# Designing an antibody Fv against a COQ10 START domain protein

The target is a coenzyme Q-binding protein COQ10 START domain-containing protein from unclassified Deltaproteobacteria.

Target sequence: MPRSVQTFEVFCSPADFQTVVLDVEKFGDFMDEVVSATIDEQTEDTLIASFVTETNIGGMQLKTEYTTKYTIKPGEVTWTLVSSPTLTKNEGRWLIEAGDDDDEAKVTYELELATNMPIPEPMQTLITDQLVKELADSFRNRAEELFG

Starting heavy (HC) and light (LC) chains, each numbered sequentially: VH: DVQLQESGPSLVKPSQTLSLTCSVTGDSIDSDAWSWIRKFPGNRLEYMGFVSRDVMIYYNPSLKSRISITRDTSKNQYYLDLNSVTTEDTATYYCANQSSDYWGQGTLVTVSA VL: DIVLTQSPATLSVTPGNSVSLSCRASQSVENYLHWYQQKSHESPRLLIKYASTLESGIPSRFSGSGSGTDFTLSINSVETEDFGMYFCQQYYTFLPTFGGGTKLEIK

Here is the predicted structure of the unmutated complex.
């Protein structure tokens, strides 16, 4: 089971960073692999969203569809998989802590994926690690563009 | 019991497209990933590619510009198209599921002027 | 591409004796190496998966060992039905590749 963690600092407040990670219908604006992202349901502390992604990894063409449920707390956003025809696990966590200043945050991003598709296990680990690094960079850059 | 059966022409002229069909019985083609593998004279095996539903496709990079693998769920069949063939494409072509538990019997295709 | 080199190319054996077939990979494939048998006019048949796991229905005289780059298929007390071609195959990266095969023939 591939699991990956990335920790980084970002030049925006924790609250501002959290708004970026929760603005799911904007993900396609700064992540090319996101074909669509739709909020299906939203309450005070939960968000259910559906995604379509398309990627090409090492010559392998993948189309992935999934629905996730987010649980929202100040400084912490977690999610689990609701449904997908191809993913069997999609779990993760944003931990968003105060940095040295009011306009900085320390962010920990965790992701664990599993699939029923015939991807070699060593490649699944490599893909997950690369994806976490790329997603962390995308969200950091987006947050600094908007609030930095 | 899953069974696979290749069908198509046994002779193809150079520069034409080689087209083969794999008929699958005993399971739905939506339940697995399906591949094409060929065996050249001299016993060299080459993996050509696979398709898993309409969400995942892989082609051997050496064939990428010439190969297409498609499927028709209503017929429970999947297909190989190999464009612009040469005599070097002469081989026995097998369909198989991706984990290679089930293979067809193979069909010899000769490419000859 | 990961190149698999099988040796020997041909192995002659008297039934009842034991043999070992070698497969060497150009880079580590960990245990993601599989062995197939192909008899004349038949389709390949999976014998061993993940270097050492015997496929259901395969006789216990077949065994596999190794990891990384060096792998061995062993046949204890070869029977007449065992003659044919043997291929190793890896699926460590996106492209599966096969070895060139070892022909097991009667001495």
């Amino acid at each position: 089971m591939p699991r990956s963690v990335q920790t980084f600092e970002v030049f925006c407040s924790p609250a501002d960073f959290q708004t970026v990670v929760l603005d799911v219908e904007k993900f396609g604006d700064f992540m090319d692999e996101v074909v669509s992202a739709t909020i299906d349901e939203q309450t005070e502390d939960t968000l259910i969203a559906s995604f379509v992604t398309e990627t090409n990894i090492g010559g392998m063409q993948l189309k992935t569809e999934y629905t996730t449920k987010y649980t929202i707390k100040p400084g912490e956003v977690t999610w689990t998989l609701v449904s997908s025809p191809t993913l069997t696990k999609n779990e993760g966590r944003w931990l968003i802590e105060a940095g040295d200043d009011d306009d900085e945050a320390k962010v920990t991003y965790e992701l664990e994926l599993a699939t029923n598709m015939p991807i070699p296990e060593p490649m699944q680990t490599l893909i997950t690690d690369q994806l976490v690094k790329e997603l962390a960079d995308s969200f950091r850059n987006r947050a600094e563009e908007l609030f930095g | 019991d899953v069974q696979l059966q290749e069908s198509g022409p046994s002779l193809v002229k150079p520069s034409q497209t080689l087209s083969l069909t794999c008929s699958v019985t005993g399971d739905s083609i939506d339940s697995d990933a399906w591949s094409w593998i060929r065996k050249f004279p001299g016993n060299r095996l080459e993996y050509m590619g696979f398709v898993s539903r309409d969400v995942m496709i892989y082609y051997n990079p050496s064939l990428k510009s010439r190969i297409s693998i498609t499927r028709d769920t209503s017929k429970n069949q999947y297909y190989l198209d190999l464009n612009s063939v040469t005599t070097e494409d002469t081989a026995t072509y097998y369909c198989a599921n991706q984990s290679s538990d089930y293979w067809g019997q193979g069909t010899l295709v000769t490419v000859s002027a | 591409d990961i190149v698999l080199t099988q040796s020997p190319a041909t192995l002659s054996v008297t039934p009842g004796n034991s043999v070992s077939l070698s497969c060497r990979a150009s880079q580590s494939v960990e245990n993601y190496l599989h062995w197939y048998q192909q008899k004349s006019h038949e389709s390949p048949r999976l014998l061993i998966k993940y270097a050492s796991t015997l496929e259901s229905g395969i006789p216990s005289r077949f065994s596999g060992s190794g990891s990384g780059t060096d792998f061995t298929l062993s046949i204890n007390s070869v029977e007449t039905e065992d003659f044919g071609m043997y291929f190793c195959q890896q699926y460590y990266t996106f492209l599966p590749t096969f070895g060139g095969g070892t022909k097991l023939e009667i001495k």

All structures here were generated by a model, and all effects on binding were predicted from them, not measured.

## Around the target's proline-rich loop

LC Y91D/L95P was predicted to leave the complex about as stable as the starting one. In CDR-L3, Y91 had packed on target P120 and hydrogen-bonded to the backbone of P118, whereas the short aspartate only grazed P120. Neither residue at LC 95 made steady contact. LC Y32 let go of target E121, but HC Y59 gained a backbone hydrogen bond to target G59, so losses and gains may have balanced.

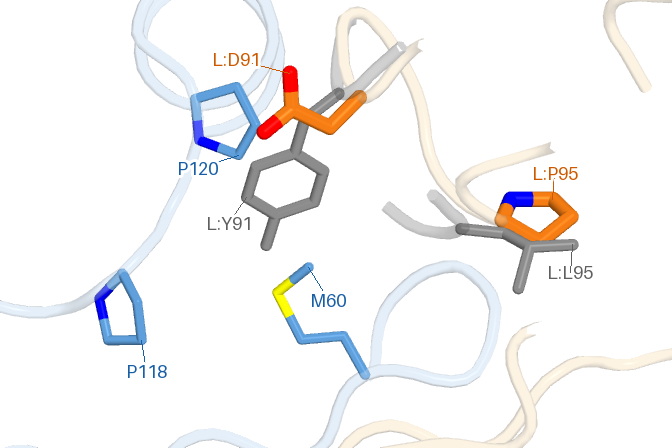
LC Y91D/L95P near target M60, P118 and P120, with old side chains in gray, new ones in orange and target residues in blue. The close-ups each come from a single predicted structure, whose polar contacts are dashed; some don't hold up in repeat predictions, and the text doesn't count them.

After HC F50L, the modelled binder held on about as tightly as before. This CDR-H2 phenylalanine had rested on target M60 and P118, and leucine merely brushed P118. The full ring seemed dispensable here.

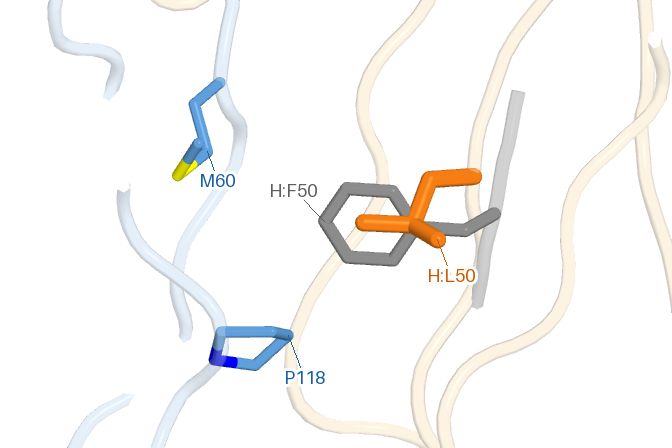
HC F50L beside target M60 and P118.

For LC Y91D/T93I, predicted binding was flat. Aspartate again gave up the tyrosine's contacts, while isoleucine packed on target M123, which threonine had hardly reached. That hydrophobic contact may have offset the loss, although other contacts moved too.

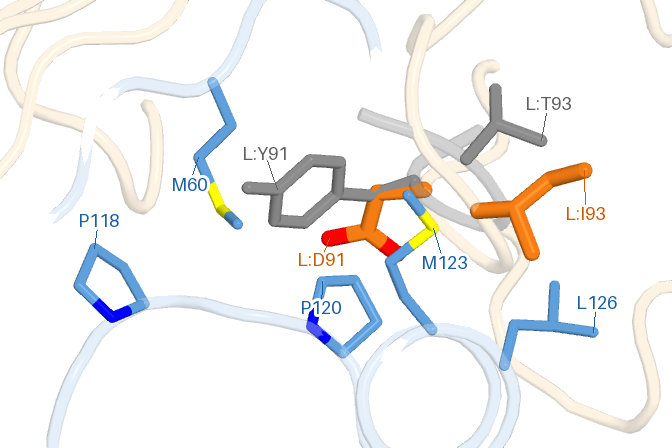
LC Y91D/T93I with target M60, P118, P120, M123 and L126.

LC E30K left computed stability essentially unchanged. Neither glutamate nor lysine at this CDR-L1 position touched the target steadily, which probably explains why reversing the charge mattered so little. Some HC packing on target M60 and P118 was lost, but the starting sequence remained the best design so far.

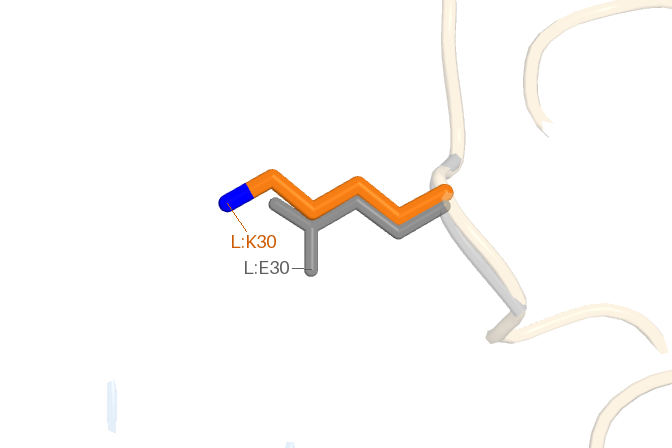
LC E30K, with the old binder laid onto the new pose and no target residue close enough to draw.

## HC 52 and the CDR-L3 face

With HC S52Y, the binder was predicted to hold the target more tightly. Serine at this CDR-H2 position had made no steady contact, but tyrosine reached target M117 and P118. Aromatic rings pack well against methionine and proline, so the likely benefit was burying more of this nonpolar loop. This mutant became the best design so far.

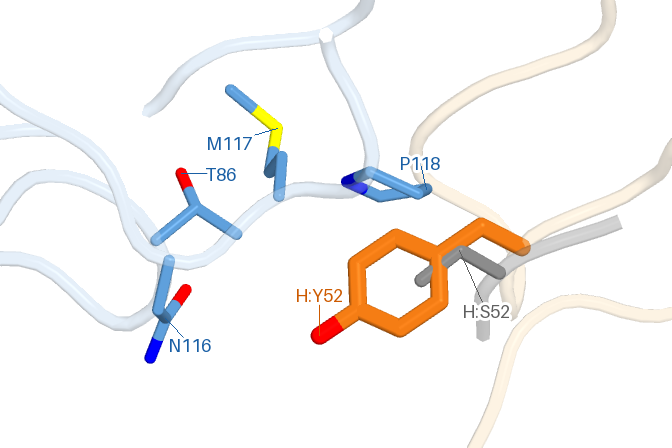
HC S52Y with target T86, N116, M117 and P118.

Predicted binding stayed level with LC Y92M. Tyrosine had packed on target P122, while the flexible methionine only skimmed P122 and L126. Apparently that ring contact was not essential.

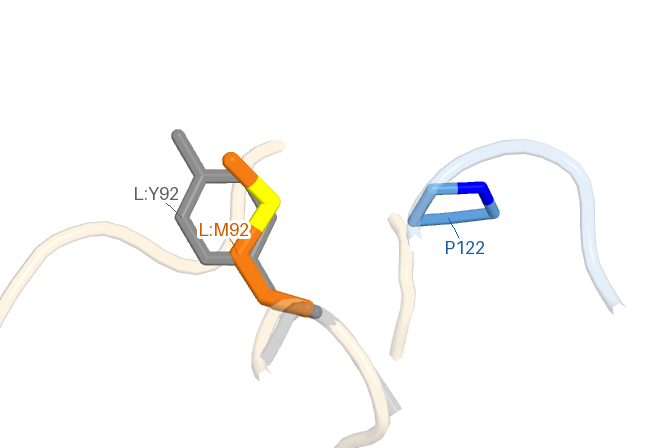
LC Y92M near target P122, with the old binder laid onto the new pose.

HC S99E/LC T93L stabilized the modelled complex. HC 99, in CDR-H3, had no steady contact before or after. LC T93 by now packed on target M123, and leucine extended that contact to P122 and L126 in the same helix. LC Y91 and F94 also gained packing on the helix, though Y91 lost its hydrogen bond to target P118.

Broader hydrophobic coverage is a plausible explanation, but neither change was tested alone. Both were carried forward with HC Y52 as the best design so far.

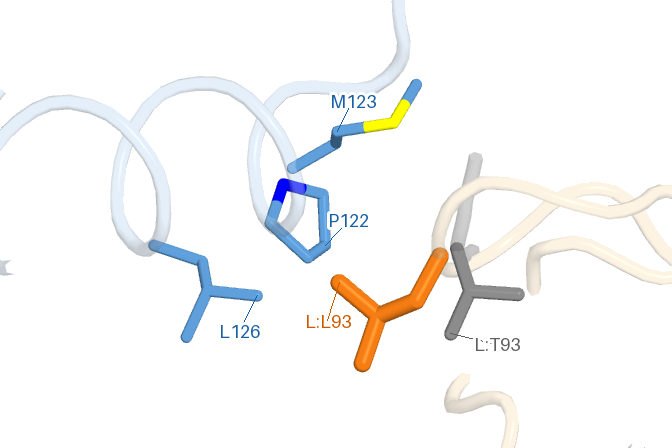
LC T93L against target P122, M123 and L126.

After HC Y52F, the expected grip was about the same. Phenylalanine kept the packing on target M117 and P118, suggesting that the ring mattered more than the hydroxyl. A salt bridge appeared between HC D54 and target K63 without a clear benefit, and tyrosine stayed.

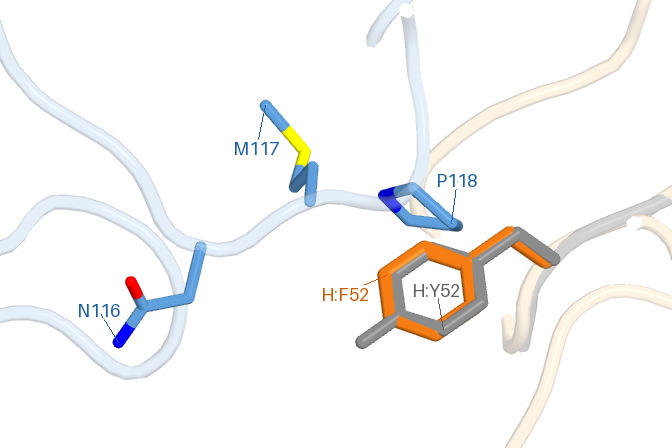
HC Y52F with target N116, M117 and P118.

## CDR-H2 along the target strand

The prediction for HC I57L was no real change in binding. Both residues made a backbone hydrogen bond to target Q61, and leucine also packed against it. The salt bridge from HC D54 to target K63 appeared here too, but these additions brought no evident gain.

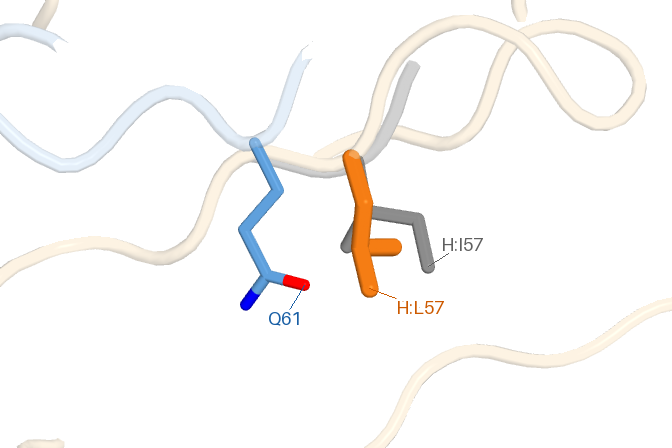
HC I57L beside target Q61.

HC I57V likewise left the modelled complex about as stable. The smaller valine kept the bond to target Q61, as one would expect of a contact made through the main chain.

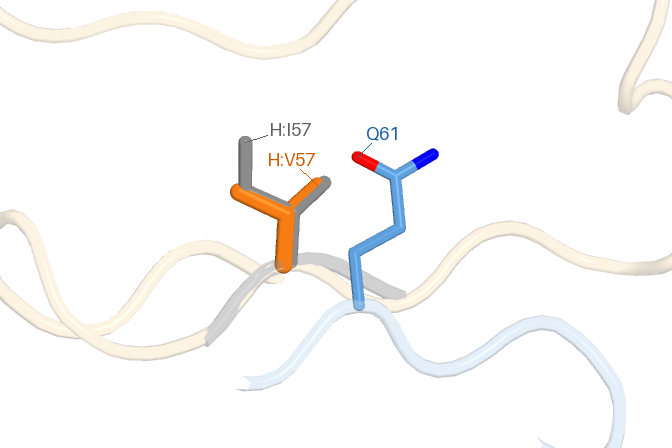
HC I57V beside target Q61.

With HC Y59R, the binder was predicted to hold on about as firmly as the best design so far. Tyrosine had only grazed target G59 and Q61, whereas arginine formed a backbone hydrogen bond to G59. That bond did not require arginine, since other mutants had formed it with tyrosine in place.

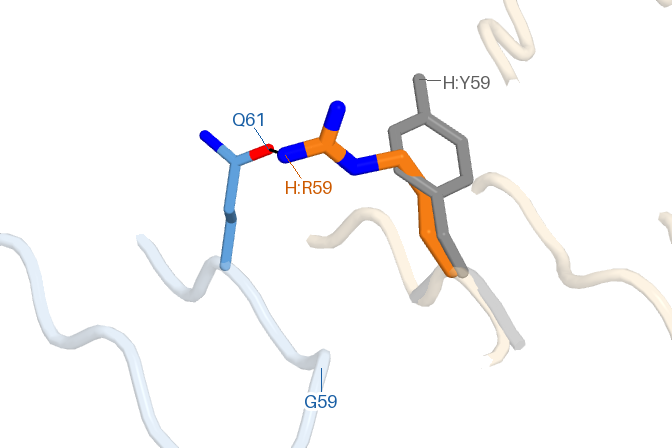
HC Y59R near target G59 and Q61.

Computed binding was flat for HC I57L/Y58V. Leucine again bonded to and packed on target Q61. At HC 58, valine kept tyrosine's contact with target M60 but lost the one with G59. Elsewhere, LC Y91 regained its bond to target P118, while LC L93 and F94 each shed a contact. The smaller side chain seemed tolerable in this pairing.

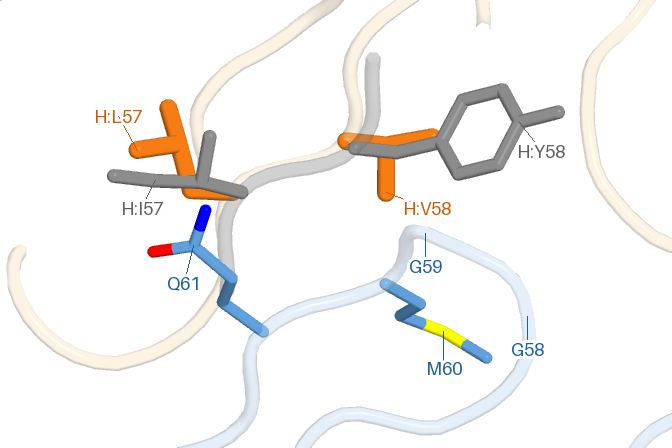
HC I57L/Y58V along target G58, G59, M60 and Q61.

HC Y59D had little effect on predicted stability. Aspartate made the same backbone bond to target G59 as arginine had. With opposite charges faring alike, this side chain probably contributed little, and none of these strand changes was kept.

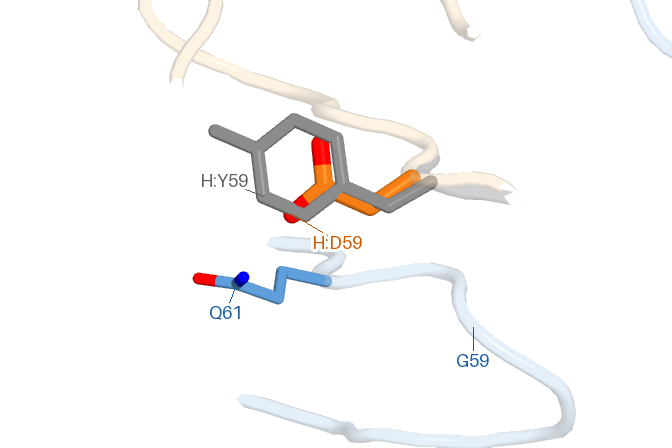
HC Y59D near target G59 and Q61.

## Side chains of CDR-H2 and CDR-L3

After HC R53G/LC Y92G, the modelled binder held the target more loosely. HC R53 had lightly touched target P85 and T86, and glycine made no steady contact. LC G92 only grazed target P122, where tyrosine had packed, and its neighbors L93 and F94 lost contact with target M123 and L126, respectively.

Since methionine had been tolerated at LC 92, the ring's absence alone is an unlikely explanation. Glycine may have loosened either loop, and the two effects cannot be separated.

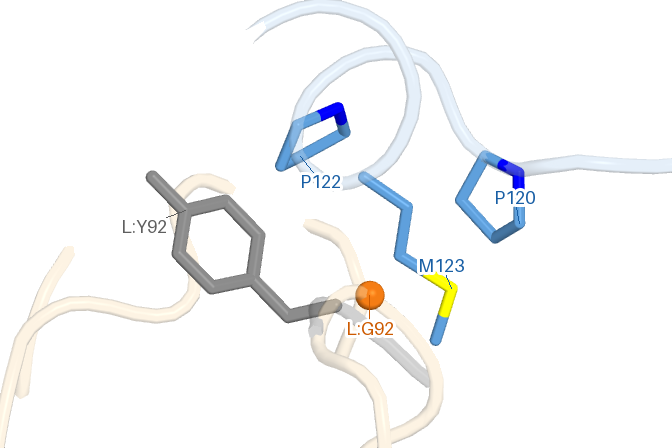
LC Y92G with target P120, P122 and M123.

Predicted binding went down with HC Y52Q/D54N. Glutamine barely reached target M117 and P118, where the ring had packed, while HC 54 only brushed target K63 before and after. Lost ring packing would fit the earlier results, although removing a negative charge near that lysine may also have contributed.

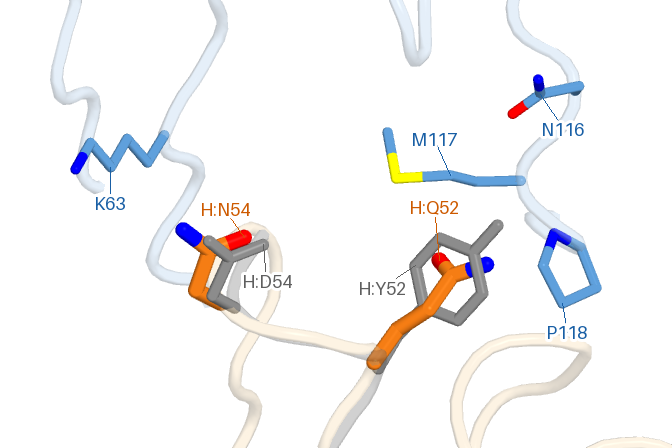
HC Y52Q/D54N with target K63, N116, M117 and P118.

HC Y52N/LC F94R destabilized the computed complex. Asparagine still packed on target M117 and P118 and added a hydrogen bond to the P118 backbone. LC F94 had bridged target I57, G58, M123 and L126, but arginine just grazed G58. The pose shifted, and new hydrogen bonds from HC R53 to target N116 did not make up the difference. A charged side chain probably suited this hydrophobic patch poorly, though it was not tested alone.

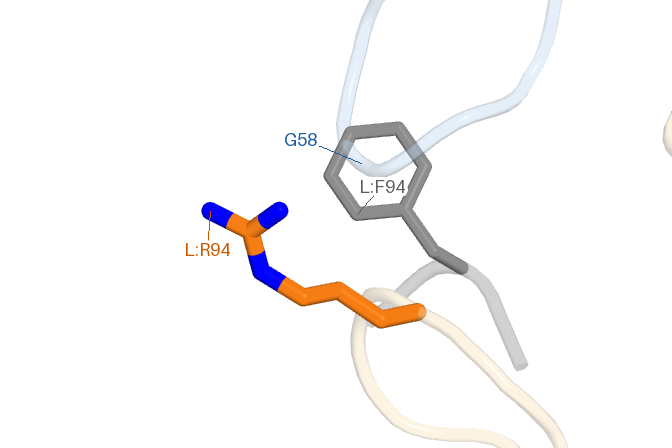
LC F94R near target G58, with the old binder laid onto the new pose.

With HC Y52N/LC Y91A, the predicted hold was far weaker. Asparagine kept target M117 but lost P118. Alanine hardly touched target P120, whereas Y91 had packed on both P120 and M123, and LC F94 lost target G58 and L126. Removing two rings at once may have undermined both the loop and helix contacts. LC Y91 cannot take the blame alone, particularly as aspartate had been tolerated there in earlier pairings.

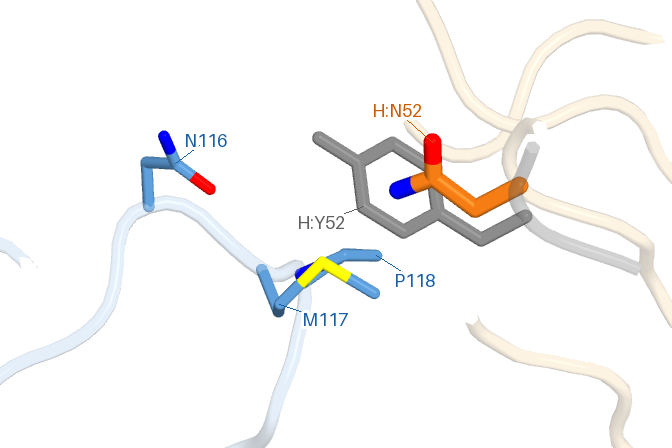
HC Y52N with target N116, M117 and P118.

## What this target wants

The best design overall carried HC S52Y/S99E and LC T93L. It was predicted to bind far better than the starting design, with a confidently modelled interface.

Final sequences: VH: DVQLQESGPSLVKPSQTLSLTCSVTGDSIDSDAWSWIRKFPGNRLEYMGFVYRDVMIYYNPSLKSRISITRDTSKNQYYLDLNSVTTEDTATYYCANQESDYWGQGTLVTVSA VL: DIVLTQSPATLSVTPGNSVSLSCRASQSVENYLHWYQQKSHESPRLLIKYASTLESGIPSRFSGSGSGTDFTLSINSVETEDFGMYFCQQYYLFLPTFGGGTKLEIK

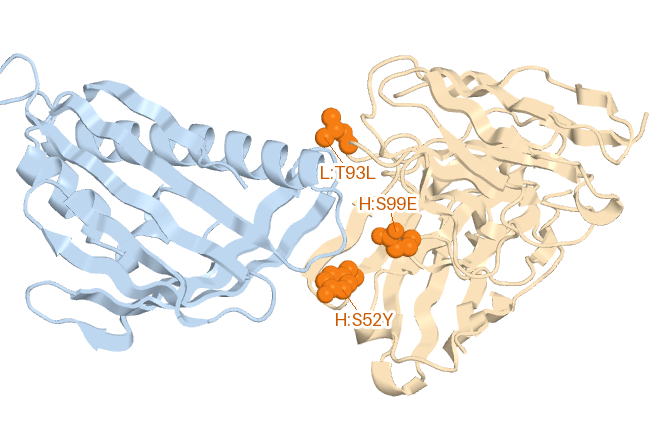
The whole final complex, with the target in pale blue, the binder in pale orange and side chains that differ from the start as orange spheres.

The predictions favor an aromatic ring at HC 52, either tyrosine or phenylalanine, against target M117 and P118. Nearby, HC M56, which was never varied, covered target M60, L62 and M117 through I119. Backbone bonds from HC V55 and I57 held target K63 and Q61, and HC 57 accepted all three branched aliphatic residues.

On the light chain, the predictions favor hydrophobic coverage of the target helix: leucine at LC 93 against P122, M123 and L126, and phenylalanine at LC 94 bridging to I57 and G58. That leucine was only tested alongside HC E99. LC Y32 and Y91 completed the surface over target P120.

Charge changes at LC 30 and HC 59 offered no predicted gain, and neither did an added salt bridge to target K63. The combinations to avoid were glycines at HC 53 and LC 92, and a polar amide at HC 52 paired with HC D54N, LC F94R or, above all, LC Y91A.